Biochemist: A phenylalanine stands out as the only aromatic residue at this site on our target, a pili assembly chaperone N-terminal domain-containing protein from Pseudidiomarina.

The target sequence is: MVGLLCGSALAQDYNVAVEVIDKDEVIASPTLIVKEGEEAAVSVSNTFDLSMTVRKQDAFYAVTTRLKTNQSDISPSLLIKPNEPASVMIGSTGLRLTITDQD

The starting minibinder, 76 residues long, is: NPGPDLDGYTMALVPIKVDGKVYLYQYVYDENERVLMKKLIKEVPEEHEEEIERNIDYYMEIAKKEMEKFVAEYEQ

How do they meet?

Structural biologist: Every structure and binding outcome here comes from computation, not experiment. That phenylalanine, target F60, lies against binder L6. The binder's first strand pairs with the backbone of target S77 and rests side chains on target L78, L79, V88 and I90, while its helix also covers L79. Each candidate is compared with the reference, the best design so far.

Biochemist: What happens with T10H, L13Q and E53H?

Structural biologist: In the first strand, binder T10 touches target A86 and S87 and hydrogen bonds to the S87 backbone, while L13 pairs with target S77. Helix residue E53 has no stable contact. The combination is predicted to be beneficial and becomes the reference. H10 keeps the threonine's contacts and reaches target I80, Q13 preserves the pairing, and H53 grazes target S75. Binder G8, I56 and M60 gain contacts with target E84, T64 and A62 respectively, though binder Y29 loses its hold on target V88 and M89. Histidine's longer reach may help, but this candidate cannot separate the substitutions.

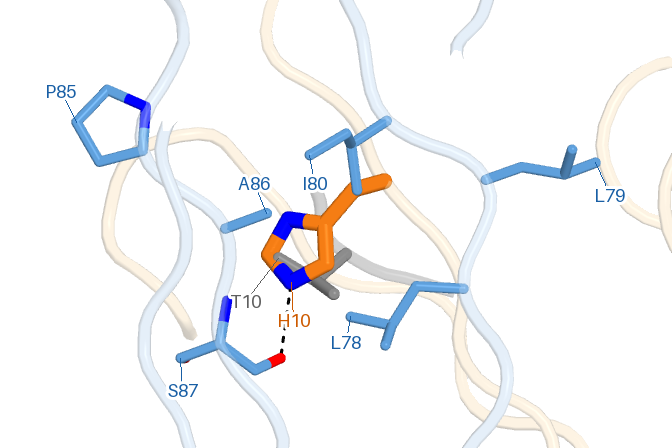
Binder T10H near target I80, A86 and S87, with the old side chain gray, the new one orange and target residues blue. Each close-up shows one of several predicted models, with close polar atoms joined by dashes; the text goes by what most predictions agree on, which may be fewer bonds.

Biochemist: And G8K, E61L and K64R?

Structural biologist: Loop residue G8 hydrogen bonds through its backbone to target E84. On the helix, E61 has no steady partner, while K64 forms a salt bridge with target D58 and lies against F60 and L79. Computed binding goes down sharply, and no reliable complex emerges. The loop may need glycine's flexibility, or arginine may fit poorly despite keeping the charge.

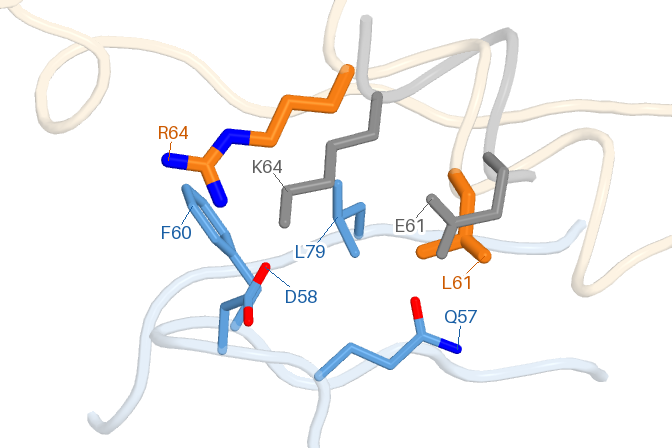
Binder K64R and E61L, with target D58, F60 and L79.

Biochemist: What about V18K alone?

Structural biologist: V18 sits in the first strand without lasting target contact. This candidate is inferior by the score. The lysine finds no partner either, while binder I56 loses its packing against target S77, and binder K64 against target F60. That suggests an indirect shift in how the helix sits.

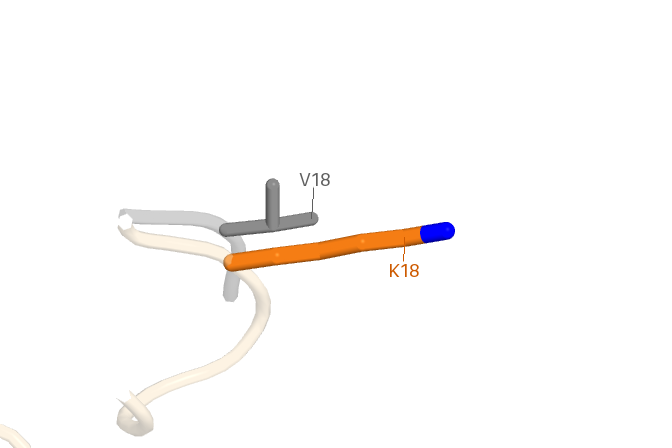
Binder V18K, with no target residue close enough to draw.

Biochemist: How do Q13R and V14E fare?

Structural biologist: Q13 pairs with the backbone of target S77, and its strand neighbour V14 nestles against target P76 and I90. The pair is predicted to be strongly deleterious, leaving the binder's placement uncertain. Burying a carboxylate against those nonpolar residues is a plausible cost, although the arginine could contribute.

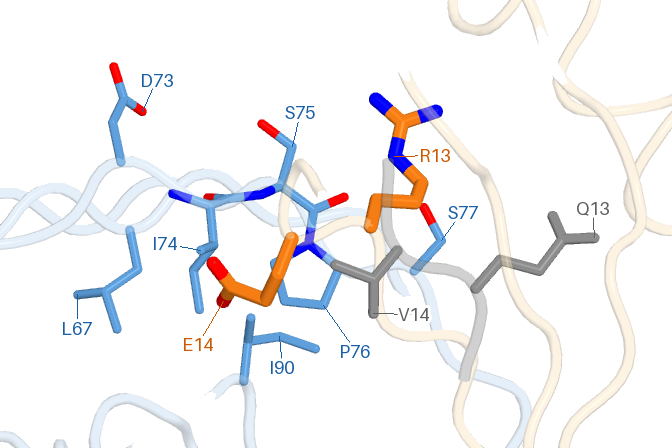
Binder V14E and Q13R, overlaid on the earlier design's pose, near target P76, S77 and I90.

Biochemist: What follows from Y29F, E33R and M60I?

Structural biologist: Y29, in the second strand, now only brushes target S87, V88 and M89. Loop residue E33 touches target S87 and forms a salt bridge with R96. From the helix, M60 spreads over target A62, S77, L78 and L79. The result is far inferior by the score, with no trustworthy binding arrangement. Arginine may repel target R96, and branched isoleucine may not cover what flexible methionine does.

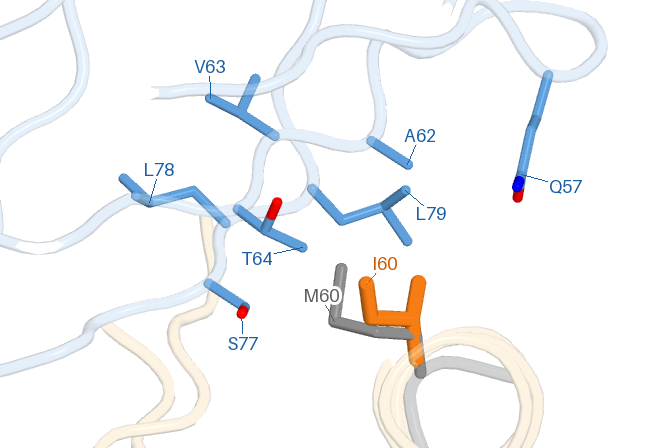
Binder M60I beside target A62, S77, L78 and L79.

Biochemist: What does V35P do?

Structural biologist: V35 lies in a loop, with no steady target contact. Computed binding goes up, so P35 joins the reference. The proline makes no stable contact either, and binder E33 stops packing against target S87. The contacts do not explain the gain; perhaps proline's restricted backbone steadies the loop.

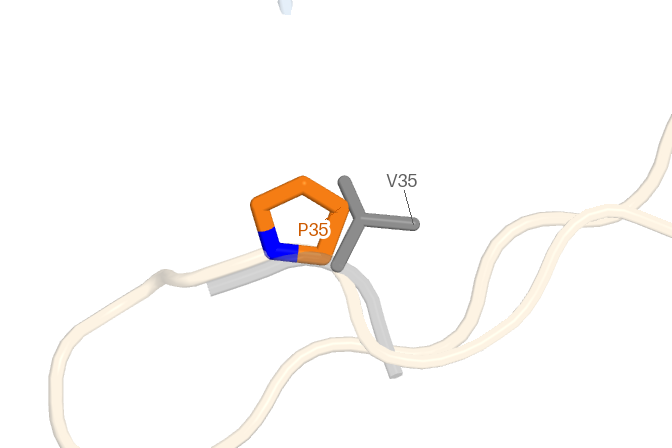
Binder V35P, with no target residue within drawing range.

Biochemist: And M11Q, A12L and I56M together?

Structural biologist: In the first strand, M11 both pairs with the backbone of target L79 and packs against it, while A12 fits against target L78 and V88. Helix residue I56 touches target T64 and S77. These substitutions are predicted to be highly deleterious, and the complex cannot be modelled confidently. Leucine may be too bulky for alanine's space, prying the strands apart, but the other changes remain suspects.

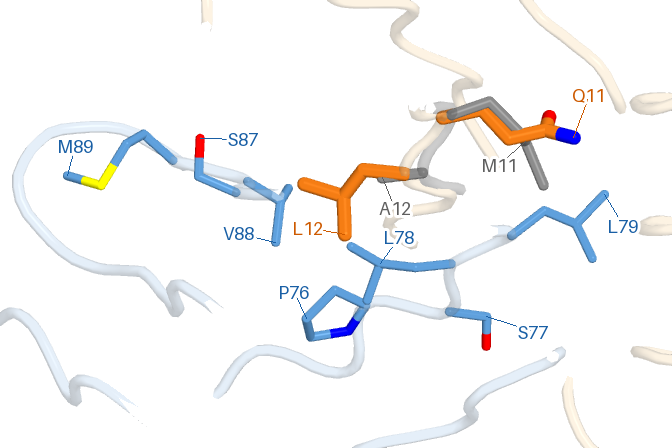
Binder A12L and M11Q, superimposed on the earlier design's pose, with target L78, L79 and V88.

Biochemist: What about G8H, H10F and Y29E?

Structural biologist: G8 bonds to target E84, H10 contacts target I80, A86 and S87, and Y29 skims target S87 through M89. Computed binding falls steeply, with no dependable pose to inspect. Phenylalanine lacks histidine's polar nitrogens, glutamate brings charge near nonpolar residues, and the loop again loses its glycine. Any of these could matter.

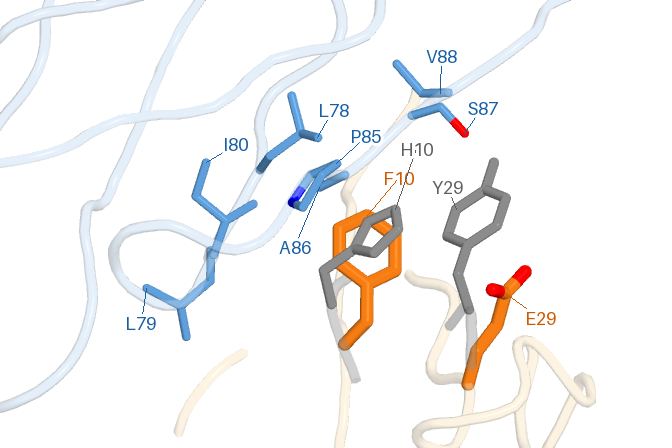
Binder H10F and Y29E near target I80, A86, S87 and V88.

Biochemist: How about L6K with K64I?

Structural biologist: Loop residue L6 and helix residue K64 both lean on target F60, and K64 also engages target D58 and L79. This candidate is markedly inferior by the score, and its docking is unresolved. Isoleucine cannot form the salt bridge, and lysine puts charge where leucine meets the aromatic ring, so both changes plausibly cost something.

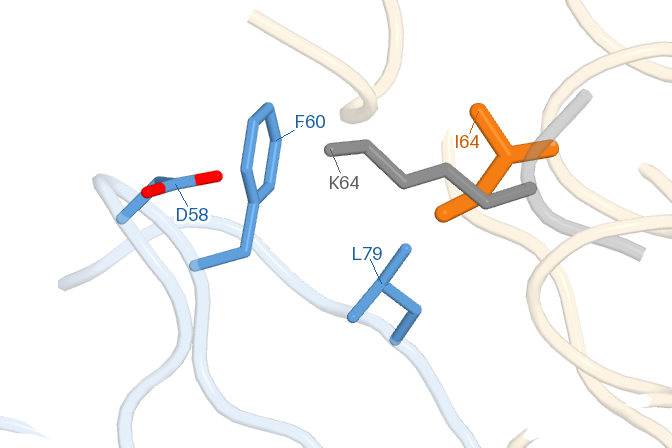
Binder K64I with target D58, F60 and L79.

Biochemist: What comes of P45D and E73K?

Structural biologist: Neither P45, in the third strand, nor E73, late in the helix, contacts the target consistently. The pair is predicted to be beneficial, and both are carried forward. The new residues also lack steady contacts, so the interface offers no explanation. An effect on the binder's own fold is possible.

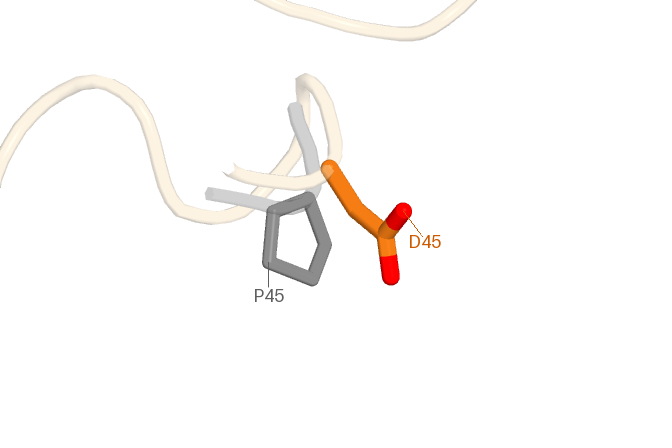
Binder P45D, with no target residue near enough to show.

Biochemist: And D57E, Y58R and A63G?

Structural biologist: All are helix positions without stable target partners. This candidate is superior by the score and becomes the reference. E57 forms a salt bridge with target R55, while R58 and G63 remain unengaged. Binder M60 picks up packing against target A62, a contact that seems to come and go, and binder H10 loses packing against target S87. Glutamate's extra methylene probably brings its charge within reach, though the gain belongs to the set.

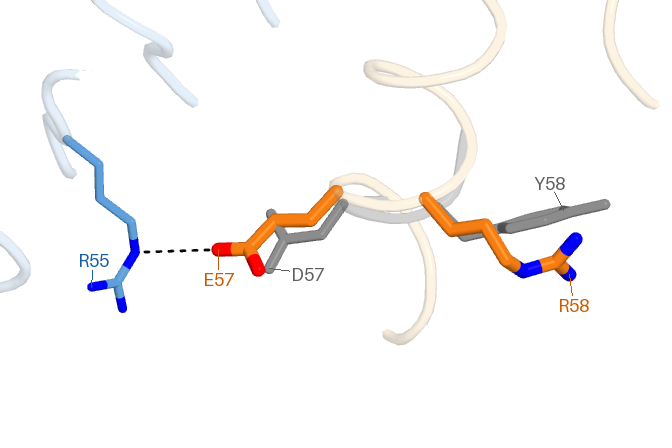
Binder D57E and Y58R with target R55.

Biochemist: What does M11I do by itself?

Structural biologist: M11 meets target L79 through both backbone pairing and packing. Computed binding goes down a long way. Isoleucine retains both interactions, so the contacts do not account for the drop. Branching close to the backbone may suit this spot less well than methionine's pliable, nonpolar chain.

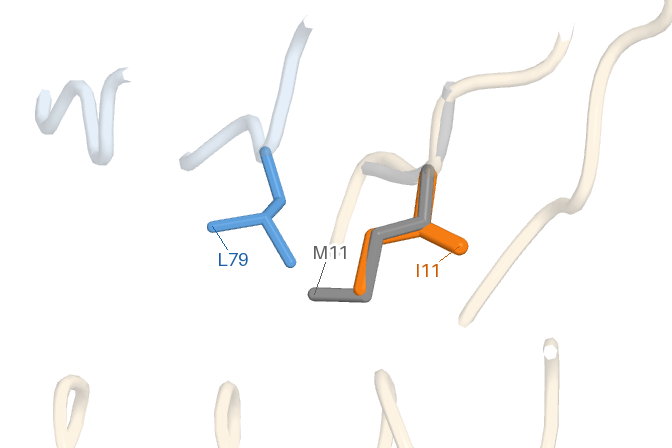
Binder M11I beside target L79.

Biochemist: And P15H?

Structural biologist: P15, in the first strand, rests against target S75. The substitution is predicted to be severely deleterious. Histidine still touches S75, so no lost contact explains it. Proline may be holding this stretch of backbone in a useful shape.

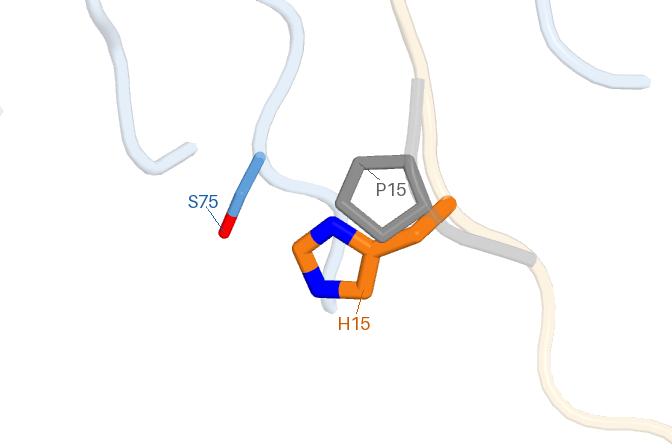
Binder P15H next to target S75.

Biochemist: What happens with I16V and Y29S?

Structural biologist: I16, in the first strand, lies against target I90, and Y29 lightly touches target S87 through M89. By the score, the pair is much inferior. Neither smaller residue keeps steady target contact, although binder E33 regains packing against target S87. Lost nonpolar coverage is a likely cause, with each substitution's share unknown.

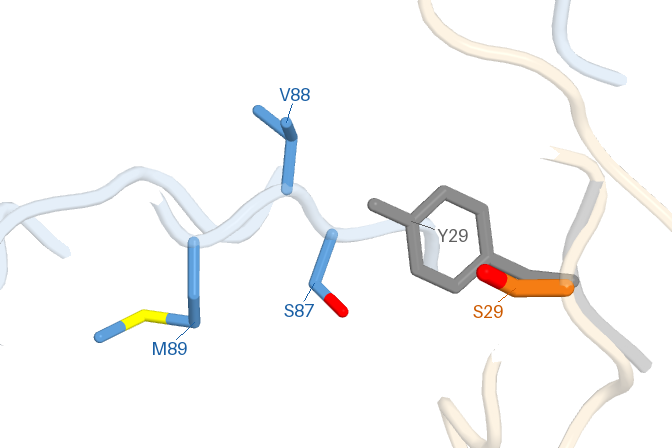
Binder Y29S with target S87, V88 and M89.

Biochemist: How does E33G compare?

Structural biologist: In the current reference, E33 packs against target P85 and R96, hydrogen bonds to S87 and forms a salt bridge with R96. Computed binding drops substantially. Glycine merely grazes target S87. Since this substitution stands alone, it supports the idea that glutamate anchors the loop, although added flexibility could also hurt.

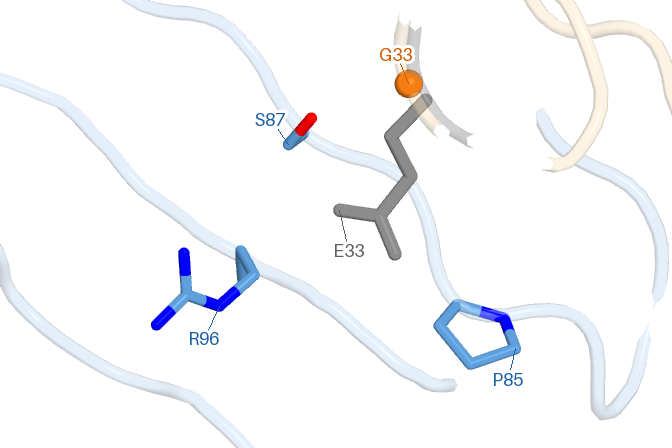
Binder E33G near target P85, S87 and R96.

Biochemist: What about H10T, restoring the starting residue?

Structural biologist: H10 sits against target I80 and A86 and bonds to the S87 backbone. The reversion is predicted to be strongly deleterious, and no convincing pose remains. This isolates histidine's value in the present background, possibly through its reach to target I80, which threonine lacks in the starting design.

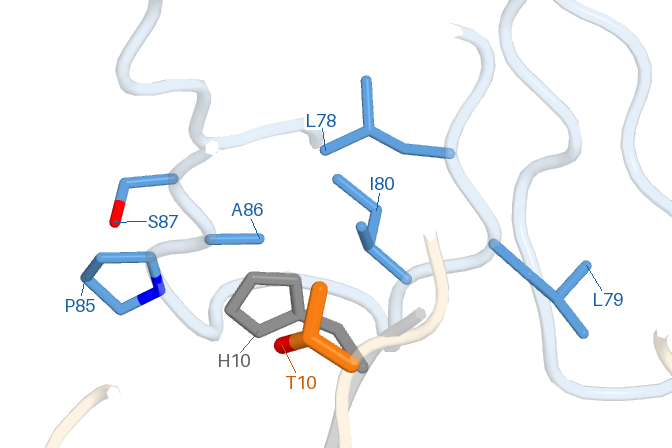
Binder H10T beside target I80, A86 and S87.

Biochemist: And Q13I, Y29R and M67I?

Structural biologist: Q13 pairs with target S77, Y29 brushes target S87 through M89, and helix residue M67 touches target F60. The candidate is far inferior by the score, with no reliable placement. Isoleucine might fit the aromatic ring poorly, or arginine might be unwelcome near target V88 and M89, but the cause is unresolved.

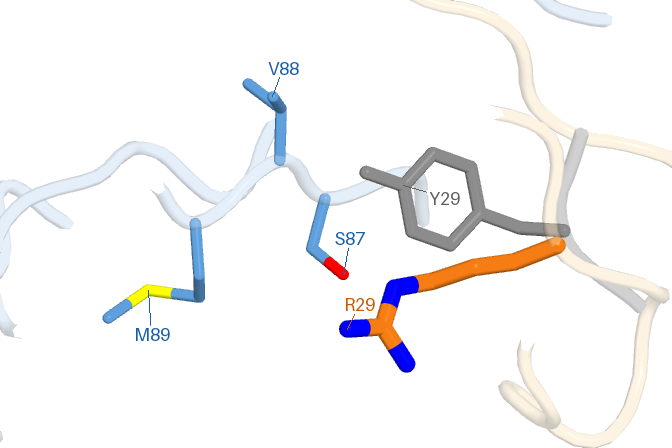
Binder Y29R, laid onto the earlier design's pose, with target S87, V88 and M89.

Biochemist: Which design comes out best overall?

Structural biologist: The reference carrying T10H, L13Q, V35P, P45D, E53H, D57E, Y58R, A63G and E73K. Its computed binding is far above that of the starting design, and its interface is confidently predicted.

Its sequence is: NPGPDLDGYHMAQVPIKVDGKVYLYQYVYDENERPLMKKLIKEVDEEHEEEIHRNIERYMEIGKKEMEKFVAKYEQ

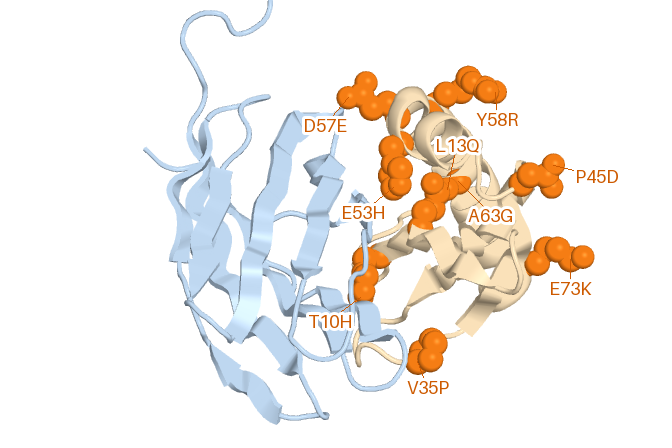
The whole final complex, with the target pale blue, the binder pale orange and side chains that differ from the start as orange spheres.

Biochemist: So what does this target want from a binder?

Structural biologist: The predictions favor a strand paired with the backbones of target S77 and L79. Along that binder strand, single substitutions support histidine over threonine at position 10, methionine over isoleucine at 11, proline over histidine at 15 and valine over lysine at 18. Combined changes suggest, less firmly, keeping a small A12 against target L78 and V88, nonpolar V14 and I16 against target I90, and glycine at binder position 8.

Around the strand, the favored design lays binder M60 across target A62 and S77 through L79, and surrounds target F60 with binder L6, K64 and M67. Complementary charges line the edges: binder E33 with target R96, which has the most direct support, and binder D7, E57 and K64 with target K81, R55 and D58 respectively. Away from the interface, the predictions prefer proline to valine at loop position 35.

They argue against placing charge on the nonpolar patches, crowding the paired strand or removing salt bridges. Even a swap that keeps the same contacts, such as M11I, can greatly lower computed binding.